The target was a domain of unknown function (DUF) from Clostridia, based on an E. rectale gene description.

Target sequence: MNFKKLENNLLDMIQEQQVKIGYMSGVTRFYYPLQSLNRLLGTELTEEEMQHAMEKFSDHACDRLGKVTASSKNGRFCITLPPQASDYVHENRKPSEFLVRFIGTVARHGCTLDEVMDVFHAYSEHVHVEKTTGTGFDYLVYFEDGIPDDYRYCLSLEGEHMIYHKFTPEDYEDFGF

Starting minibinder sequence: QDLETRILQFLSSRVDSEQFMNKLKELIKEMIKQGKKEKVKRRVERQMKRKKKMLADEEKKDFKELLSLIDKA

Predicted complex (target, then binder):
């Protein structure tokens, strides 16, 4: 089971939040469909088997995240992290320059797609951009070679505001955009 | 960064926490005090619709709580 991949995804999401809205120590919760957890871990577990896997994940990640708890209903898991996880990210991880610039750019009133693409191109010559329809987002952007990261950035222009959601490739495929 | 942009950043966050929700409610109340109640309501409703299939039941409840806060103000 690829526990490191799940742990890194959780840490990355906490870090993204801290860049967006600042550090706040506290309990955090994350919601995953069973199929998304299976793709992250490289497994084909049932809901009950995944519940047991989350207990083993807690033992794996305890020194960094603290005691992780999980609950599920109808094939969707709620992963709960104690304040130790948010404190760990704040004290021990530095966000990438790309992430800081990207969030700073999309947060600005009047942000354009061109400004967002300038940020992507500043950190890679291998940038994919495509216009999307029927997904609730206007654009999909990502780094084709996974450098500096392999996330899928879904963007939407709503008037003069840029909105985004960052997905793992596994989550993006599972939601069927 | 204006208040509306901050609210949209909060609404797009994937991490759920009580501290986050309390801060978001503070920002929404401030926008209502500025006379922009209907504008913030539309933003919350649109984000809920966009995230519809991504949301767990607990997250849907959070959005409904925000809408109730706005309606009662």
């Amino acid at each position: 089971m690829n526990f490191k991949k799940l742990e890194n995804n959780l840490l990355d999401m906490i870090q993204e939040q801290q860049v967006k809205i600042g550090y706040m120590s506290g309990v955090t919760r994350f919601y995953y469909p069973l199929q998304s957890l299976n793709r992250l871990l490289g497994t084909e577990l049932t809901e009950e088997e995944m519940q047991h896997a989350m207990e083993k994940f807690s033992d794996h990640a305890c020194d960094r995240l603290g005691k992780v708890t999980a609950s599920s209903k109808n094939g969707r898991f709620c992963i709960t992290l104690p304040p130790q996880a948010s404190d760990y990210v704040h004290e021990n991880r530095k966000p990438s320059e790309f992430l800081v610039r990207f969030i700073g750019t999309v947060a600005r009133h009047g942000c354009t797609l061109d400004e967002v693409m300038d940020v992507f191109h500043a950190y890679s010559e291998h940038v994919h951009v495509e216009k999307t329809t029927g997904t609730g987002f206007d654009y999909l952007v990502y780094f084709e070679d996974g450098i500096p990261d392999d996330y899928r950035y879904c963007l939407s222009l709503e008037g003069e505001h840029m909105i985004y959601h960052k997905f793992t490739p596994e989550d993006y495929e599972d939601f069927g955009f | 960064q204006d208040l509306e942009t901050r609210i949209l950043q909060f609404l797009s966050s994937r991490v759920d926490s009580e501290q986050f929700m309390n801060k978001l409610k503070e920002l929404i109340k401030e926008m209502i005090k500025q006379g922009k109640k209907e504008k913030v309501k539309r933003r919350v409703e649109r984000q809920m619709k966009r995230k519809k299939k991504m949301l767990a039941d607990e997250e849907k409840k959070d959005f409904k709580e925000l809408l109730s806060l706005i309606d009662k103000a």

All structures and binding effects described here were computed, not measured.

## Design 1: E59M

In the predictions, the E59M mutant looked like a step backward. Methionine in the binder's fourth helix lay against target Y31, as glutamate had. Elsewhere, the binder lost hydrogen bonds to target H109 and R76 and a contact with A107, so removing the charge may have shifted its seating. The starting design remained the parent.

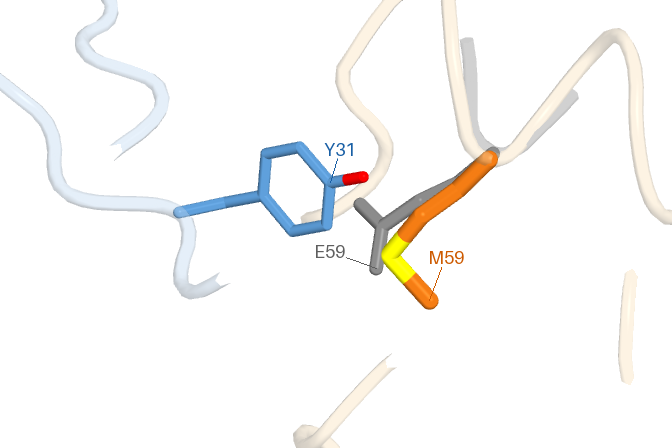
E59M beside target Y31, with the old side chain gray, the new one orange and the target blue. Dashes in these pictures mark polar contacts in a single prediction; the text counts only contacts that most of the models share.

## Design 2: M54Q and A56S

Within the binder, the M54Q and A56S changes sharply decreased predicted affinity. M54, in the third helix, had rested against target F167 and F175; glutamine kept only the backbone hydrogen bond to target R76. In the following loop, S56 retained target Y31 but lost R76. A polar amide probably suited the aromatic patch poorly, although neither mutation was tested alone.

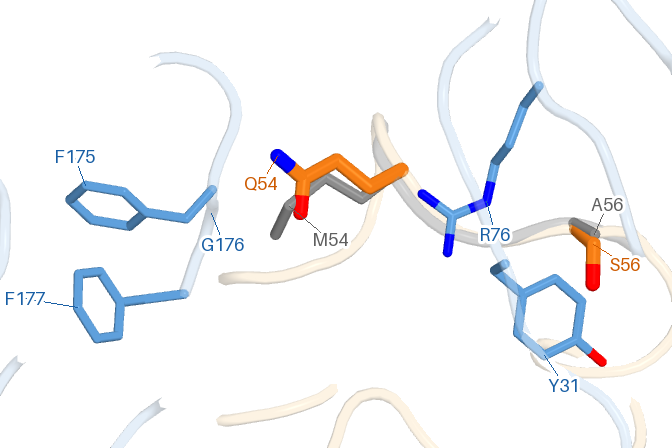
M54Q and A56S near target Y31, R76 and F175, with the old binder overlaid on the new pose.

## Design 3: Q19E

Variant Q19E gave a predicted gain in affinity. This residue in the binder's second helix leaned on target M24 both before and after, so the contacts did not explain the gain. Because the two side chains are similar in shape, the added negative charge was a plausible cause. This design became the parent.

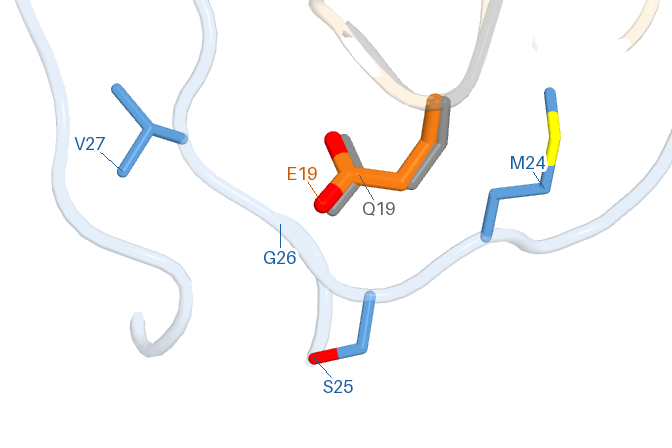
Q19E beside target M24, S25, G26 and V27.

## Design 4: Q47T and E59Y

The Q47T and E59Y mutant looked like a large setback for modelled binding. Q47, in the binder's third helix, had grazed target I163 and H165, whereas the shorter threonine made no lasting contact. Y59 still met target Y31. Binder M54 gained contact with target H165 but lost its bond to R76. The cost could not be assigned to either mutation.

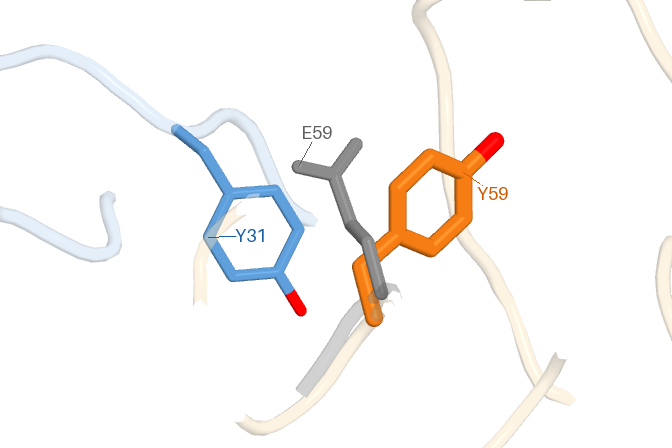
E59Y next to target Y31.

## Design 5: K53R

The K53R change in the binder's third helix greatly reduced predicted affinity. Lysine had only brushed target R76 and F175, while the arginine residue formed hydrogen bonds with both. Binder K51 lost contact with target H165, but the contacts hardly accounted for so large a penalty with the charge preserved.

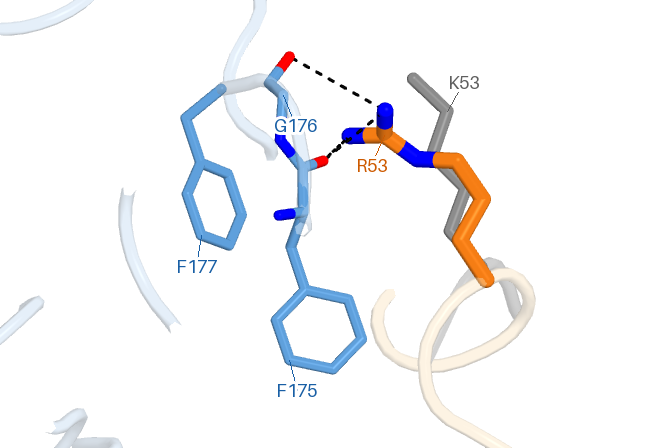
K53R alongside target F175, G176 and F177.

## Design 6: Q9L and S12T

The variant with Q9L and S12T was predicted to bind about as well as the parent. In the binder's first helix, L9 stayed against target K20, added a backbone hydrogen bond to it and reached A107. T12 gave up serine's hydrogen bond to target K20 and its close fit against H165. Gains and losses may have cancelled.

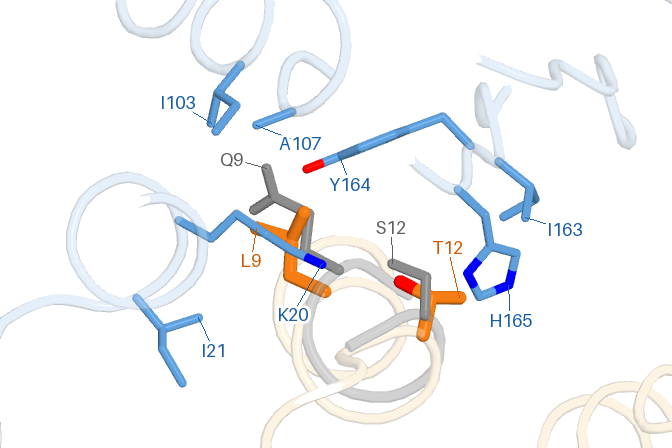
Q9L and S12T among target K20, A107, I163 and H165.

## Design 7: E19N

By prediction, the E19N mutant looked weaker than the parent. Asparagine kept the contact with target M24 and even added a hydrogen bond to the backbone of S25. That bond apparently did not make up for glutamate's charge, consistent with the earlier preference for glutamate over glutamine.

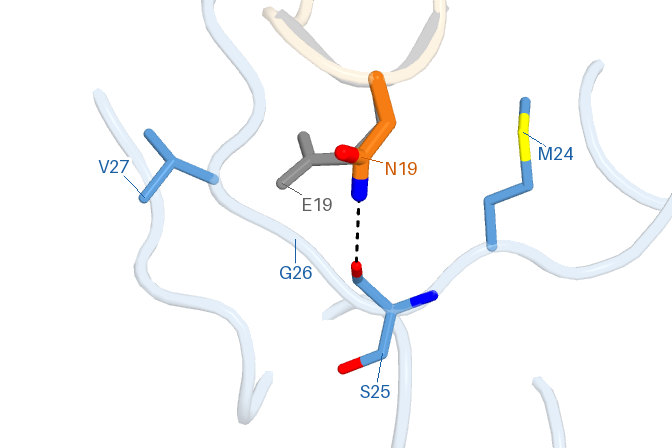
E19N near target M24 and S25.

## Design 8: D16Q and M54F

Together, the binder's D16Q and M54F changes left predicted affinity about the same. In the loop after the first helix, Q16 kept the backbone pairing with target R29 but lost aspartate's packing against R29 and Y31 and its hydrogen bond to Y31. F54 extended methionine's contacts to target F137 and H165. Broader aromatic packing may have offset the losses in the loop.

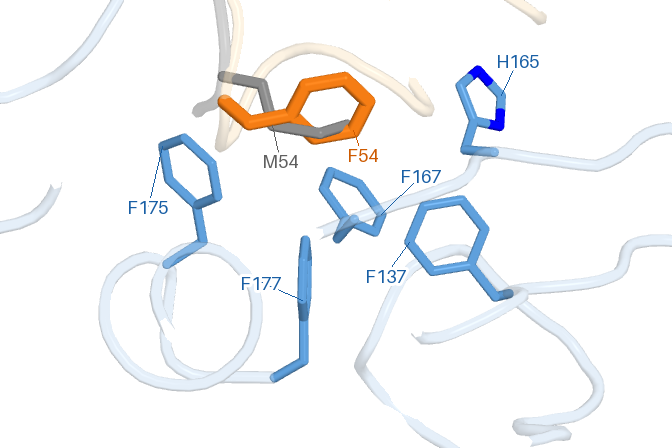
M54F among target F137, H165, F167, F175 and F177.

## Design 9: F20Y

Variant F20Y came out roughly level with the parent in computed affinity. Phenylalanine in the binder's second helix had touched target I21. Tyrosine also reached target Q17 and M24 and formed hydrogen bonds to the backbone of G22 and M24. Stripping water from the hydroxyl may have cost as much as these bonds returned.

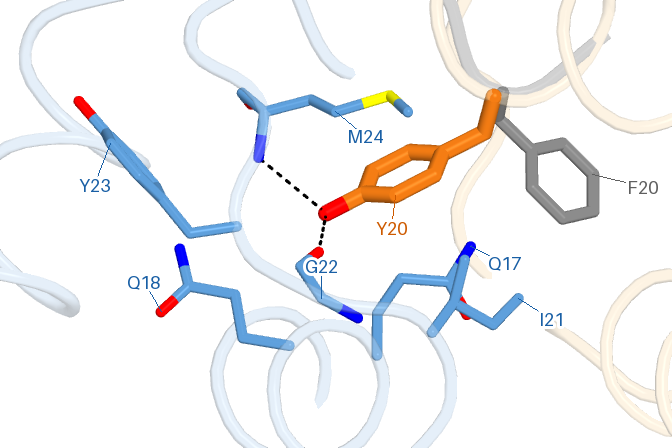
F20Y with target Q17, I21, G22 and M24.

## Design 10: E19H

The E19H mutant looked like a long step backward in predicted binding. Histidine still lay against target M24, while binder Q9 lost contact with target K20 and binder K53 gained a backbone bond to target R76. The missing negative charge again offered an explanation, and the bulky ring may have added to the cost.

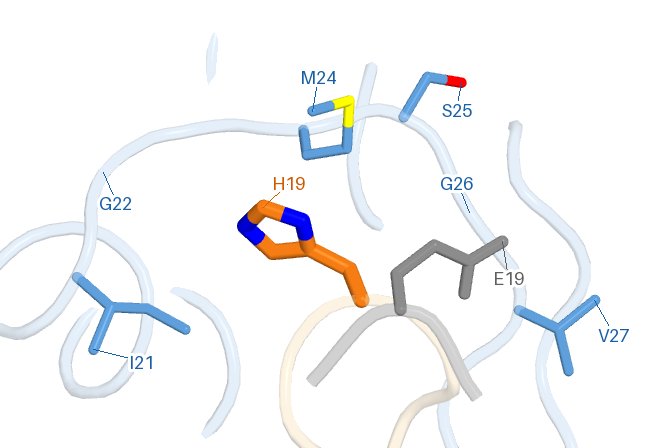
E19H near target I21, M24 and S25.

## Design 11: F10V

In the binder's first helix, the F10V change lowered predicted affinity. Phenylalanine had rested on target I21, which valine scarcely reached. The smaller side chain probably buried less hydrophobic surface, and valine is also less suited to a helix.

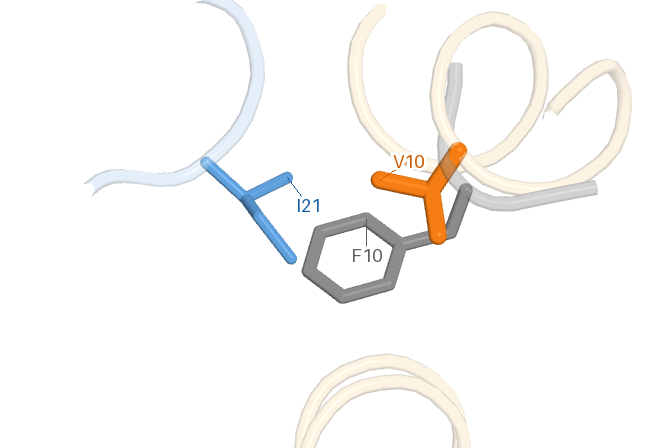
F10V opposite target I21.

## Design 12: E4Q and E59D

The variant carrying E4Q and E59D showed a large predicted loss of affinity. Q4, in the binder's first helix, stayed against target H161 and added a hydrogen bond to it. D59 still met target Y31, but binder D16 no longer packed against that ring. Either the lost charge at position 4 or the shorter reach at 59 could have been responsible.

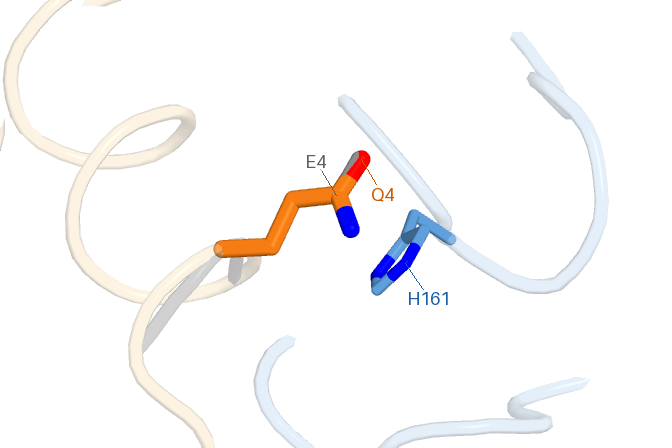
E4Q beside target H161.

## Design 13: L8V and D16H

The L8V and D16H mutant looked much weaker in the predictions. L8, in the binder's first helix, had spanned target H161 and I163; valine reached only I163. H16 kept the backbone pairing with target R29 and contact with Y31, but lost the packing against R29 and the hydrogen bond to Y31. Both mutations thinned the interface, and either may have mattered.

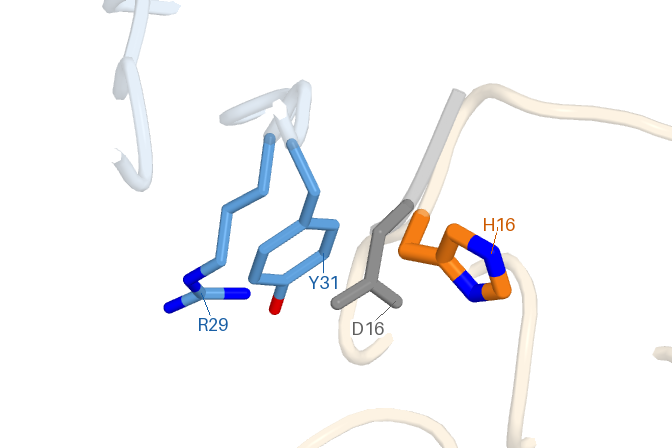
D16H with target R29 and Y31.

## Design 14: S12N and E59R

Within the binder, the S12N and E59R changes decreased expected affinity. N12 lost serine's hydrogen bond to target K20 and only skimmed H165. R59 stayed against target Y31 with the opposite charge. The lost bond and the reversed charge were both plausible causes.

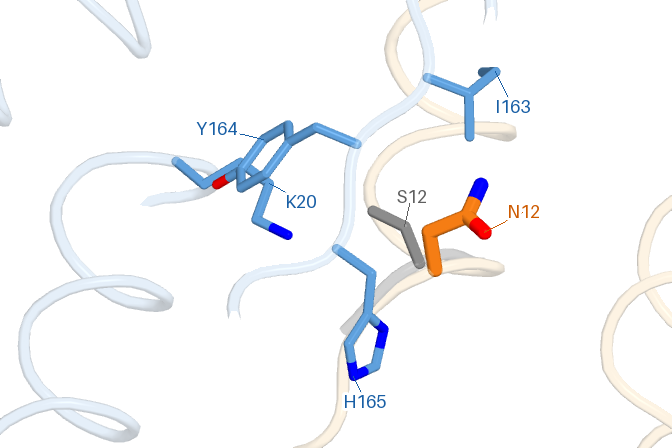
S12N near target K20, I163, Y164 and H165.

## Design 15: D16Y and K51L

The variant with D16Y and K51L gave a large predicted gain in affinity. Binder Y16 kept the backbone pairing with target R29 and lay against R29 and Y31, though without aspartate's hydrogen bond to Y31. In the third helix, L51 retained lysine's contact with target H165 and added F167. Binder R43, K53 and M54 gained contacts too, while binder R14 lost its salt bridge to target D171. Replacing two charged side chains probably made these surfaces easier to bury, but the credit belonged to the pair, and both were kept.

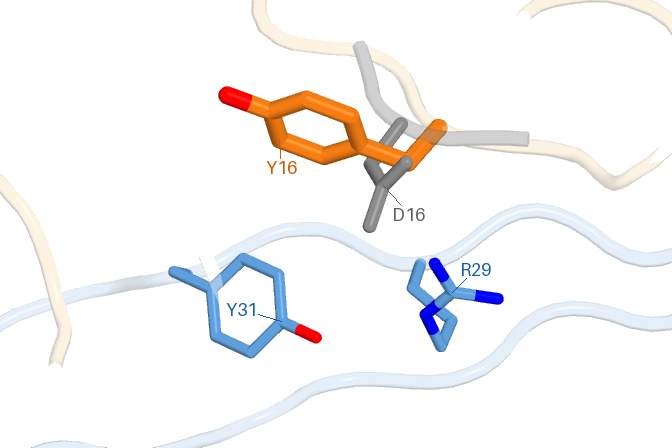
D16Y against target R29 and Y31.

## What the predictions favored

The best design combined D16Y, Q19E and K51L. It was predicted to bind far better than the starting design, through a confidently modelled interface.

Final sequence: QDLETRILQFLSSRVYSEEFMNKLKELIKEMIKQGKKEKVKRRVERQMKRLKKMLADEEKKDFKELLSLIDKA

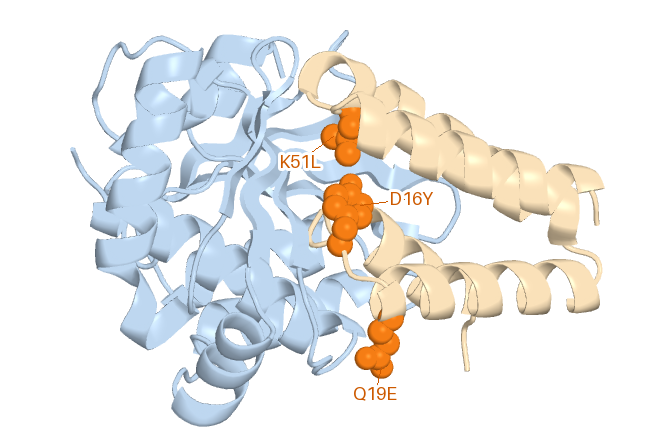
The final complex, with the target pale blue, the binder pale orange and the D16Y, Q19E and K51L side chains as orange spheres.

The predictions favored hydrophobic binder residues at 51 and 54, covering target H165, F167, F175 and F177. Nearby, binder R43, R46 and R50 formed salt bridges with target E158, although their importance went untested. In the binder's loop, V15 nestled among target M13, Q17, T28 and F30, and position 16 paired with the backbone of target R29, with tyrosine favored in company with L51. Binder position 19 did best as glutamate, and position 10 preferred phenylalanine to valine against target I21. Position 20 accepted either phenylalanine or tyrosine.

The predictions disfavored removing the binder's charge at 19, placing arginine at 53 or replacing E59, though only methionine was tested alone there. Paired mutations also cautioned, less directly, against a polar residue at 54 or a shorter one at 8. Extra hydrogen bonds were by themselves a poor guide to predicted affinity for this target.